The target is an archaeal DUF424 family protein.

Target sequence: MIYVKYHKDVIAMCDEDLIGKKFEDSDRQLEISERFYKGELVSEEEAVDILKKGENMNLVGEEVISLALKEKIINEQDVIKIGGVKHAQIYSVA

Starting nanobody, numbered sequentially along the chain: QVQLQESGGGLVQAGGSLRLSCAASERLLSNYVIGWFRQAPGREREFLAQISWGVDMIYYAESVKDRTTISRDNAKNTVYLEMNNLNADDTGIYFCAAGRGPFLTSSEEYAYWGQGTQVTVSS

Structure prediction before any mutation:
């Protein structure tokens, strides 16, 4: 299951099991805050539909990133890792 | 247009701490970061730290990471930089800047700049 939260400028999506956790490496930190990510829980099928329709997306976790890669919403070079957790941002217009 | 205003500079004794503020004129989009730089006399601007606006993502320059904290107050559209154990090499003009993230460490990657605030560390 994947959390989906709608913000004014972006749709935030994260794997269910990451919510509320902090990840870090030597000089970078990422917190999967409930404020930003904890919205509605959806199935993988529903998540794919959202990924295809969304314009601006903020994605965290292996499940949601794998779906986005499979559907060609993002490329591997759009993916970064912080403390072993995958993250990608999609912003269509500056 | 985003406008940035630094405050909190001044004279600090060696071994002391600084706490700088960077107020943004409006709420930034979630893909922006606020970064802090400093410029010592005769040197180029040096990246210190950045924090993302929407996601809680933080990045520190290796040289200062063990004595520096960056934080954000979303209600005030303000980012803070705290640095401890100051010495004379920390003297300079401190700037905040905004750009589209993540992980912008070069000054050329930042589109909006504050005017800077002077920090002077006395012995």
């Amino acid at each position: 299951m994947i959390y989906v939260k709608y913000h004014k400028d972006v749709i935030a999506m994260c794997d269910e099991d990451l919510i509320g956790k902090k990840f870090e490496d030597s000089d970078r930190q990422l917190e999967i805050s409930e404020r930003f990510y904890k919205g509605e829980l959806v199935s993988e099928e529903e998540a794919v539909d959202i990924l295809k329709k969304g314009e601006n997306m903020n994605l965290v976790g292996e499940e949601v990133i794998s779906l986005a890669l499979k559907e060609k919403i993002i490329n591997e070079q759009d993916v970064i890792k912080i403390g072993g957790v995958k993250h990608a941002q999609i912003y269509s217009v500056a | 247009q985003v406008q940035l205003q630094e405050s909190g500079g001044g004279l600090v004794q060696a071994g002391g701490s600084l706490r700088l503020s960077c107020a943004a004129s409006e709420r930034l989009l979630s893909n922006y970061v606020i970064g802090w730089f400093r410029q010592a006399p005769g040197r180029e601007r040096e990246f210190l730290a950045q924090i993302s606006w929407g996601v809680d993502m933080i990045y520190y320059a290796e040289s200062v990471k063990d004595r520096t904290t960056i934080s954000r107050d979303n209600a005030k559209n303000t980012v803070y930089l705290e640095m401890n154990n100051l010495n004379a090499d920390d003297t300079g003009i401190y700037f905040c800047a905004a750009g589209r993230g993540p992980f912008l460490t070069s000054s050329e990657e930042y589109a909006y700049w504050g005017q800077g605030t002077q920090v002077t560390v006395s012995s």

All structures and binding effects here come from computation, not measurement.

## Variant 1

The binder edits are Asn31 to Arg in CDR1 and Tyr59 to Asn in CDR2. Asn31 rests against target Tyr91 and hydrogen-bonds to it through the backbone, while Tyr59 lies on target Asp27 and Arg28. Computed binding goes down, so the starting design remains the parent sequence. The variant cannot be placed reliably on the target, leaving the cause open.

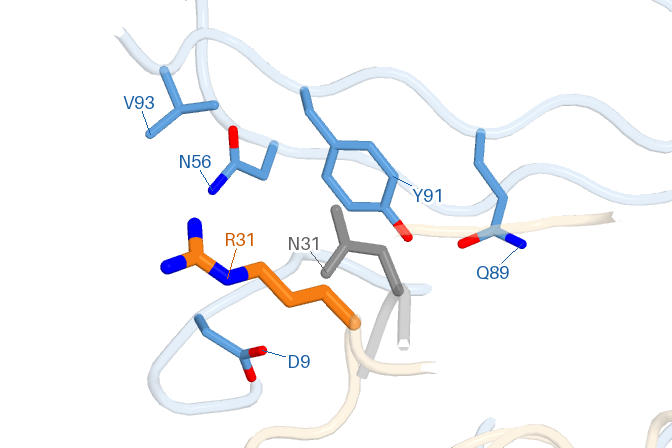
Asn31 to Arg near target Asp9, Gln89 and Tyr91, with the old side chain gray, the new one orange and target residues blue. Only one of the repeated predictions is pictured each time, with dashes for its possible hydrogen bonds; the text follows the consensus of the predictions, so the two can differ.

## Variant 2

Ser30 to Pro in CDR1 comes with Gly101 to His, Pro102 to Ile and Phe103 to Met in CDR3. Ser30 hydrogen-bonds to target Asp9 and Tyr91 and touches Phe36. Gly101 and Pro102 graze target Gln89, and Phe103 sits against Arg28, Ile80 and Ile82. The set is predicted to be very damaging and is dropped. No dependable binding mode emerges. Proline cannot donate a backbone hydrogen bond, which may matter beside target Asp9.

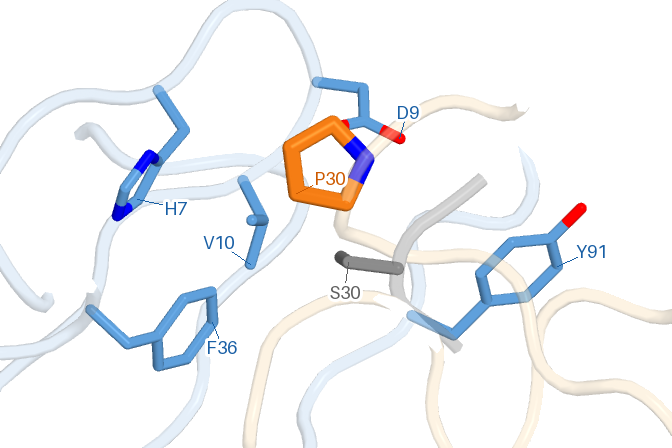
Ser30 to Pro, with target Asp9, Val10, Phe36 and Tyr91.

## Variant 3

The edits are Leu29 to Ser, Ser30 to Asp and, in CDR2, Val55 to Pro. Leu29 leans on target Asp9, Ser30 bonds to Asp9 and Tyr91, and Val55 touches Phe36. Predicted affinity is much higher, and this becomes the parent sequence.

Ser29 now hydrogen-bonds to target Asp9. Asp30 keeps a backbone bond to Asp9, despite their matching charges, and touches Val10 and Phe36. Pro55 meets both Phe36 and Tyr37, and binder Gly101 and Pro102 engage target Gln89. A hydroxyl suits a carboxylate, and proline stacks well on aromatic rings, so either could contribute.

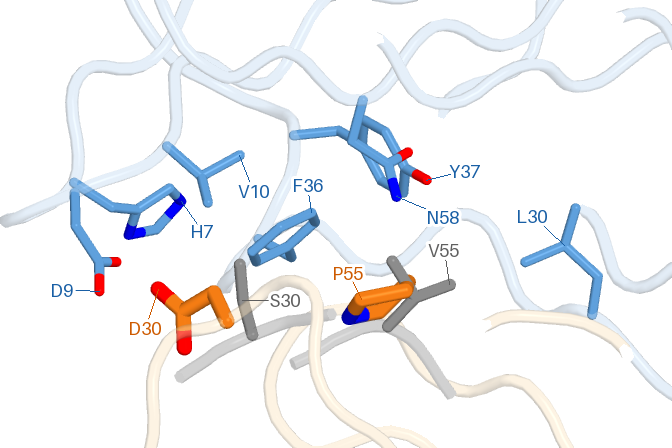
Ser30 to Asp and Val55 to Pro, with target Asp9, Val10, Phe36 and Tyr37.

## Variant 4

This variant combines Ser29 to Pro, Pro55 to Gly, Met57 to Glu and Ala111 to Leu. Ser29 bonds to target Asp9, Pro55 lies against Phe36 and Tyr37, and Met57 covers a patch around Leu30. Ala111, in CDR3, has no lasting contact. Computed binding falls sharply, and the parent sequence stays. The nanobody docks differently: positions 29, 55 and 57 lose steady contact, while Leu111 pairs backbones with target Gln29 and touches Ile82. Weakened CDR2 packing may permit the shift.

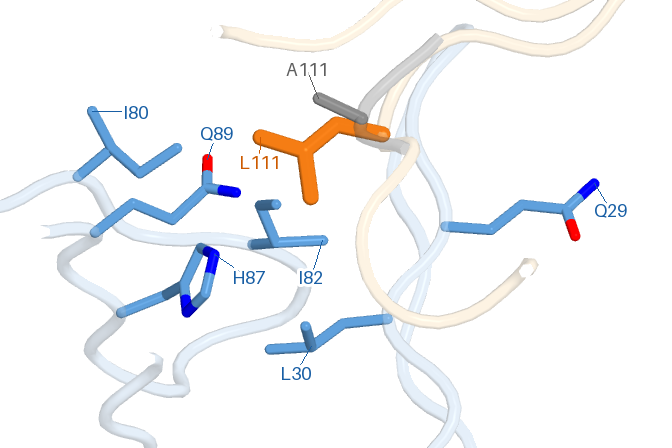
Ala111 to Leu near target Gln29 and Ile82, with the old binder laid onto the new pose.

## Variant 5

Ile34 to Val alters a CDR1 residue with no steady target contact. Met57 to Glu replaces a side chain resting on target Leu30, Ile82 and His87. Predicted affinity is far lower, and neither edit is kept. Glu57 still touches Leu30 and Ile82 and hydrogen-bonds to His87 and Gln89, but binder Pro55 loses target Tyr37 and Gly101 loses its bond to Gln89. Val34 stays off the interface. The contacts do not show which edit is responsible.

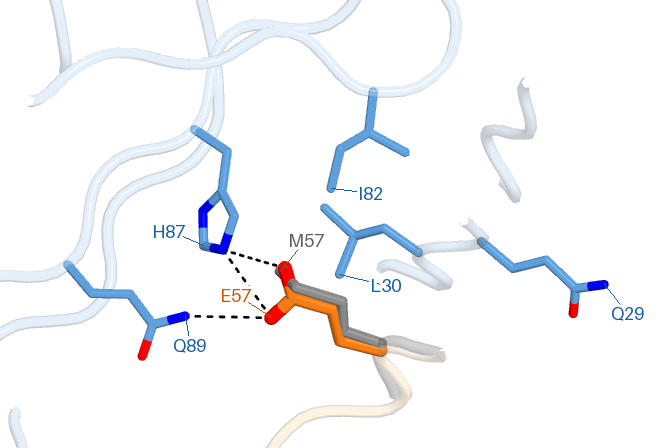
Met57 to Glu, with target Leu30, Ile82, His87 and Gln89.

## Variant 6

Gly54 to Ala changes a CDR2 residue whose backbone bonds to target Arg35, and Pro102 to Thr changes one that touches Gln89. The pair is predicted to be strongly damaging and is set aside. The model finds no reliable placement. Glycine allows backbone angles that alanine disfavors, which the CDR2 turn may need.

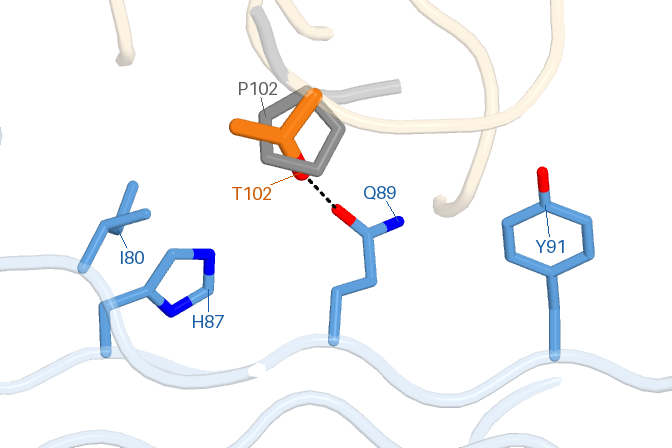
Pro102 to Thr, with target Ile80, His87, Gln89 and Tyr91.

## Variant 7

Here the edits are Ser29 to Arg and Gly101 to Ala. Ser29 bonds to target Asp9, and the Gly101 backbone bonds to Gln89 and Tyr91. Computed binding goes down, leaving the parent sequence unchanged. Arg29 forms a salt bridge with Asp9, but Ala101 only brushes its former partners. Binder Asp30 and Pro55 also lose target Val10 and Tyr37, respectively. Even a methyl group at 101 may hold the loop away from the target strand.

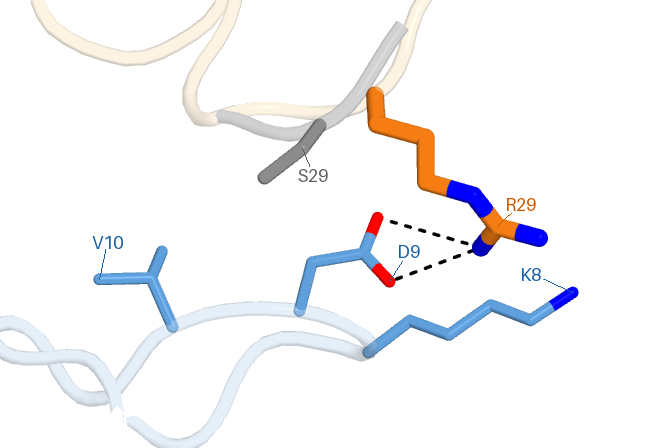
Ser29 to Arg, with target Lys8, Asp9 and Val10.

## Variant 8

Pro55 to Leu joins Gly101 to Tyr, Pro102 to Leu and Phe103 to Leu. Pro55 contacts target Phe36 and Tyr37, Gly101 bonds to Gln89 and Tyr91, Pro102 touches Gln89, and Phe103 meets Arg28 and Ile80. Predicted affinity is much lower, so the set is discarded. The complex is too uncertain to read, though crowding at 101 would fit the earlier histidine and alanine variants.

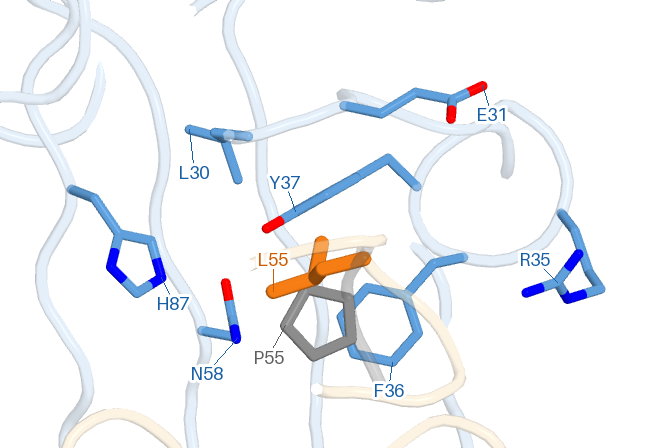
Pro55 to Leu, with target Arg35, Phe36 and Tyr37.

## Variant 9

Ser29 to Gly is paired with Asp56 to Thr in CDR2. Ser29 bonds to target Asp9. Asp56 pairs backbones with target Glu31, whose like charge is close by, hydrogen-bonds to Ser33 and forms a salt bridge with Arg35. Computed binding drops steeply, and the parent sequence stands. Gly29 hardly reaches Asp9, and Thr56 keeps the backbone pairing but loses Ser33 and Arg35. Those bonds probably matter more than relieving the repulsion from Glu31.

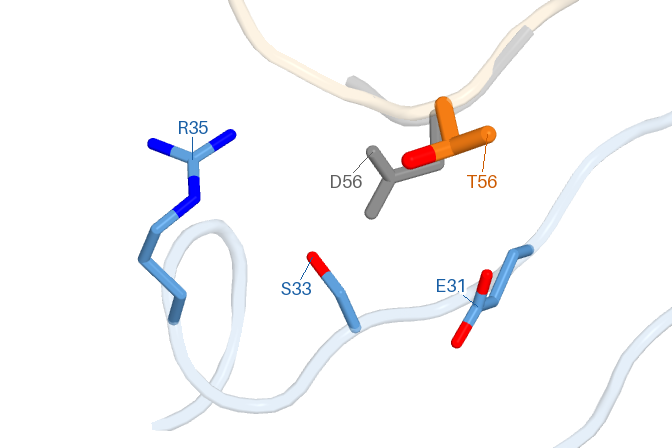
Asp56 to Thr, with target Glu31, Ser33 and Arg35.

## Variant 10

The edits are Asn31 to Gln and Phe103 to Met. Asn31 touches target Val10 and Tyr91, and Phe103 touches Arg28 and Ile80. The pair is predicted to be tolerated, with essentially no change, and is not carried forward. Gln31 keeps Tyr91 and bonds to target Asn56 and Gln89, while Met103 retains both contacts. Each edit preserves its position's polar or hydrophobic character, which may explain the even result.

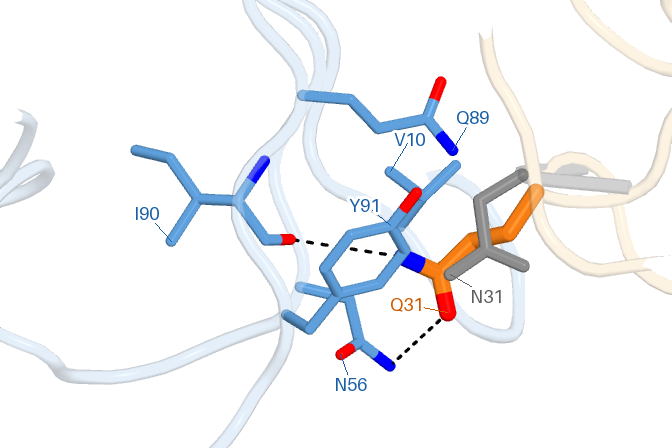
Asn31 to Gln, with target Val10, Asn56, Gln89 and Tyr91.

## Variant 11

Ser29 to Pro and Pro55 to Gly return, now with Ser106 to Gly in CDR3. Ser29 bonds to target Asp9, Pro55 rests on Phe36 and Tyr37, and Ser106 has no stable contact. A large loss of binding is predicted, and the edits are dropped. No trustworthy pose results. As in variant 4, glycine at 55 removes both a packing surface and a restraint on the loop, a plausible shared cause.

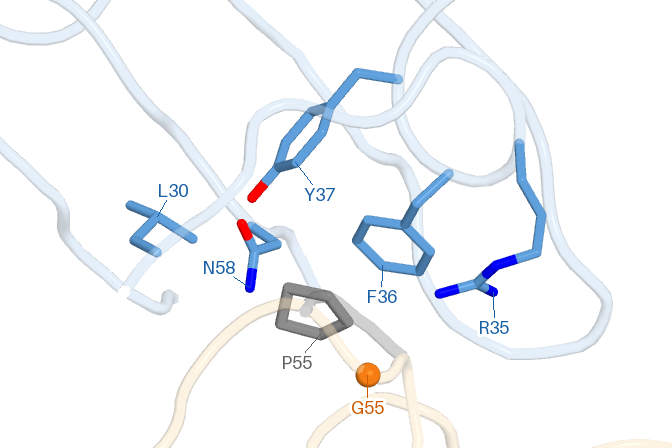
Pro55 to Gly near target Phe36 and Tyr37, with the variant laid onto the earlier design's pose.

## Variant 12

Asp56 to Gln accompanies Arg100 to Tyr in CDR3. Asp56 engages target Glu31, Ser33 and Arg35, while Arg100 lies against Tyr91. Predicted affinity is far lower, and the parent sequence is retained. Tyr100 keeps Tyr91 and bonds to target Asn56, and binder Asn31 shifts to new partners. Gln56 holds only Glu31. As with threonine, the neutral side chain gives up Ser33 and Arg35, the likeliest cost.

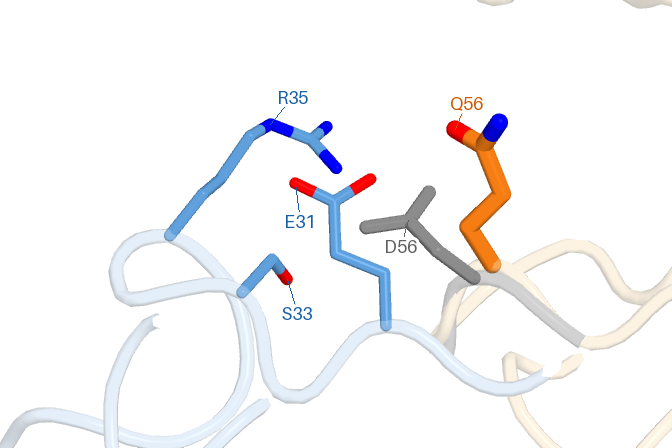
Asp56 to Gln, with target Glu31, Ser33 and Arg35.

## Variant 13

Ser29 to Pro is tried with Pro102 to Leu. Ser29 bonds to target Asp9, and Pro102 touches Gln89. Computed binding goes up, making this the parent sequence. Pro29 now rests on Asp9 and Leu102 on Gln89, while binder Gly101 loses both backbone bonds. The contacts do not explain the gain. Both edits appeared in earlier losing variants, so those losses probably depended on the accompanying edits.

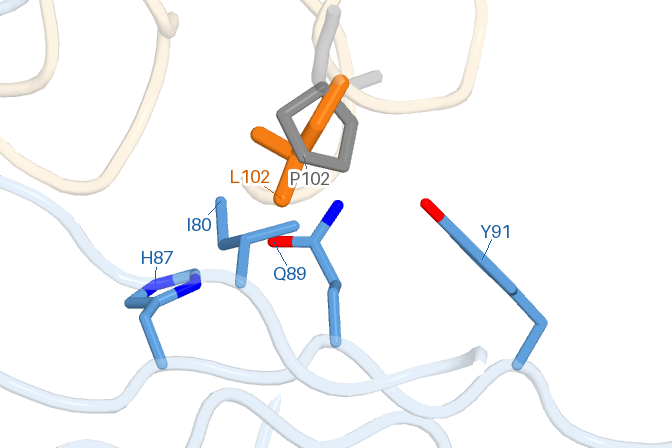
Pro102 to Leu, with target Ile80, His87, Gln89 and Tyr91.

## Variant 14

Pro29 to Glu comes with Gly54 to Tyr, Pro55 to Asp and Ile58 to Pro. Pro29 touches target Asp9, Gly54 bonds to Arg35, Pro55 meets Phe36, and Ile58 pairs backbones with Gln29. The combination is predicted to be severely damaging and is not kept. With no credible pose, only general chemistry offers reasons: Glu29 could repel target Asp9, and Pro58 lacks the amide hydrogen used in strand pairing.

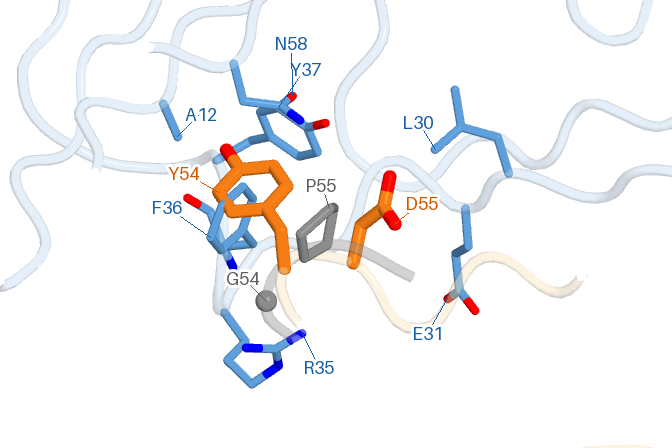
Pro55 to Asp and Gly54 to Tyr near target Arg35, Phe36 and Tyr37, with the variant laid onto the earlier design's pose.

## Variant 15

The edits are Pro29 to Ser, Met57 to Glu, Tyr59 to Arg and Thr105 to Ser. Pro29 touches target Asp9, Met57 touches Leu30 and Ile82, and Tyr59 touches Asp27 and Arg28. Thr105, in CDR3, makes no steady contact. The set is predicted to be advantageous and becomes the parent sequence.

Ser29 regains its bond to target Asp9, Glu57 lies on Leu30 and bonds to His87, and Ser105 stays clear. Arg59 preserves the tyrosine's contacts and adds a salt bridge to Asp27. Binder Leu102 also reaches target Ile80, and Gly101 bonds to Gln89 again. The new charge pair may help, but no edit is isolated. Given variants 4 and 5, the value of Glu57 is uncertain and may depend on context.

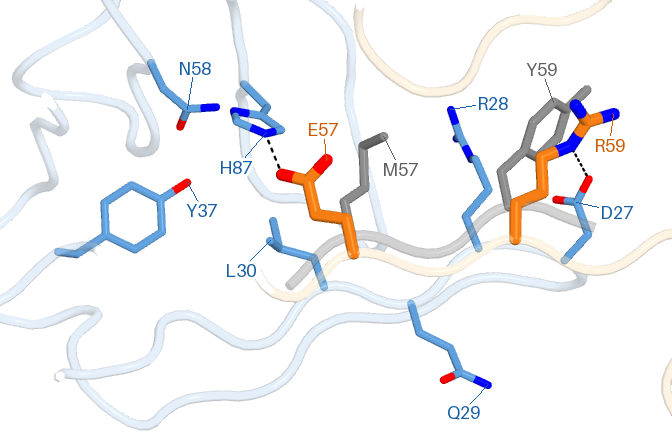
Met57 to Glu and Tyr59 to Arg, with target Asp27, Arg28, Leu30 and His87.

## Variant 16

This variant carries Gly54 to Pro, Pro55 to Ala, Asp56 to Glu and Arg100 to Lys. Gly54 bonds to target Arg35, Pro55 meets Phe36 and Tyr37, Asp56 engages Glu31, Ser33 and Arg35, and Arg100 touches Tyr91. Computed binding goes down sharply, and the parent sequence stays.

Pro54 and Glu56 keep their predecessors' hydrogen bonds, Glu56 keeps the salt bridge, and both now touch target Phe36. However, Ala55 leaves the aromatic rings, Lys100 only skims Tyr91, and binder Asn31 and Gly101 lose their bonds to Gln89. Keeping the charge at 56 seems insufficient when the surrounding fit changes.

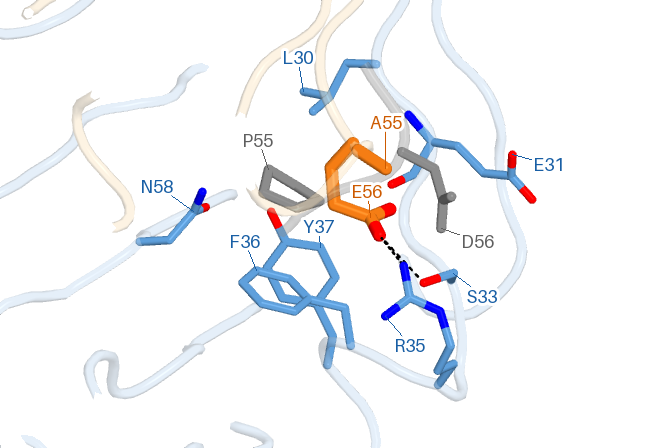
Asp56 to Glu and Pro55 to Ala, with target Ser33, Arg35, Phe36 and Tyr37.

## What the predictions favor

The best design is variant 15, with a confidently modelled interface and much higher predicted affinity than the start.

Final sequence: QVQLQESGGGLVQAGGSLRLSCAASERLSDNYVIGWFRQAPGREREFLAQISWGPDEIRYAESVKDRTTISRDNAKNTVYLEMNNLNADDTGIYFCAAGRGLFLSSSEEYAYWGQGTQVTVSS

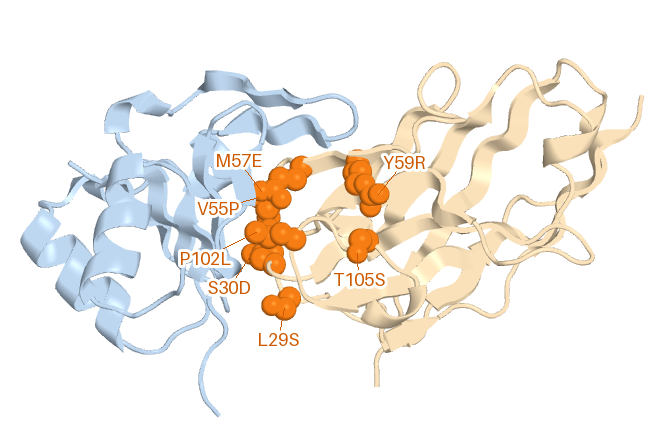
The whole final complex, with the target pale blue, the binder pale orange and side chains that differ from the start as orange spheres.

The predictions favor a binder that lays CDR2 along an edge of the target, with positions 56, 58 and 60 pairing backbones with target Glu31, Gln29 and Asp27. The preferred turn has Gly54 for flexibility, Pro55 against target Phe36 and Tyr37, and a short acidic Asp56 for Ser33 and Arg35. Further along, Arg59 complements target Asp27, and position 57 accepts methionine or, in the right setting, glutamate against Leu30.

In CDR1, target Asp9 is met by the Ser29 hydroxyl, the Asp30 backbone and a salt bridge from Arg27, though proline can also serve at 29. An amide at 31 suits target Gln89 and Tyr91. In CDR3, the predictions favor Arg100 against target Tyr91, Gly101 close to Gln89, and hydrophobic side chains at 102 and 103 over Ile80.

They argue against adding a side chain at 54 or 101, replacing Pro55, neutralizing Asp56 or putting proline in the paired strand. Every variant tests several edits together, so these preferences are inferences from combinations.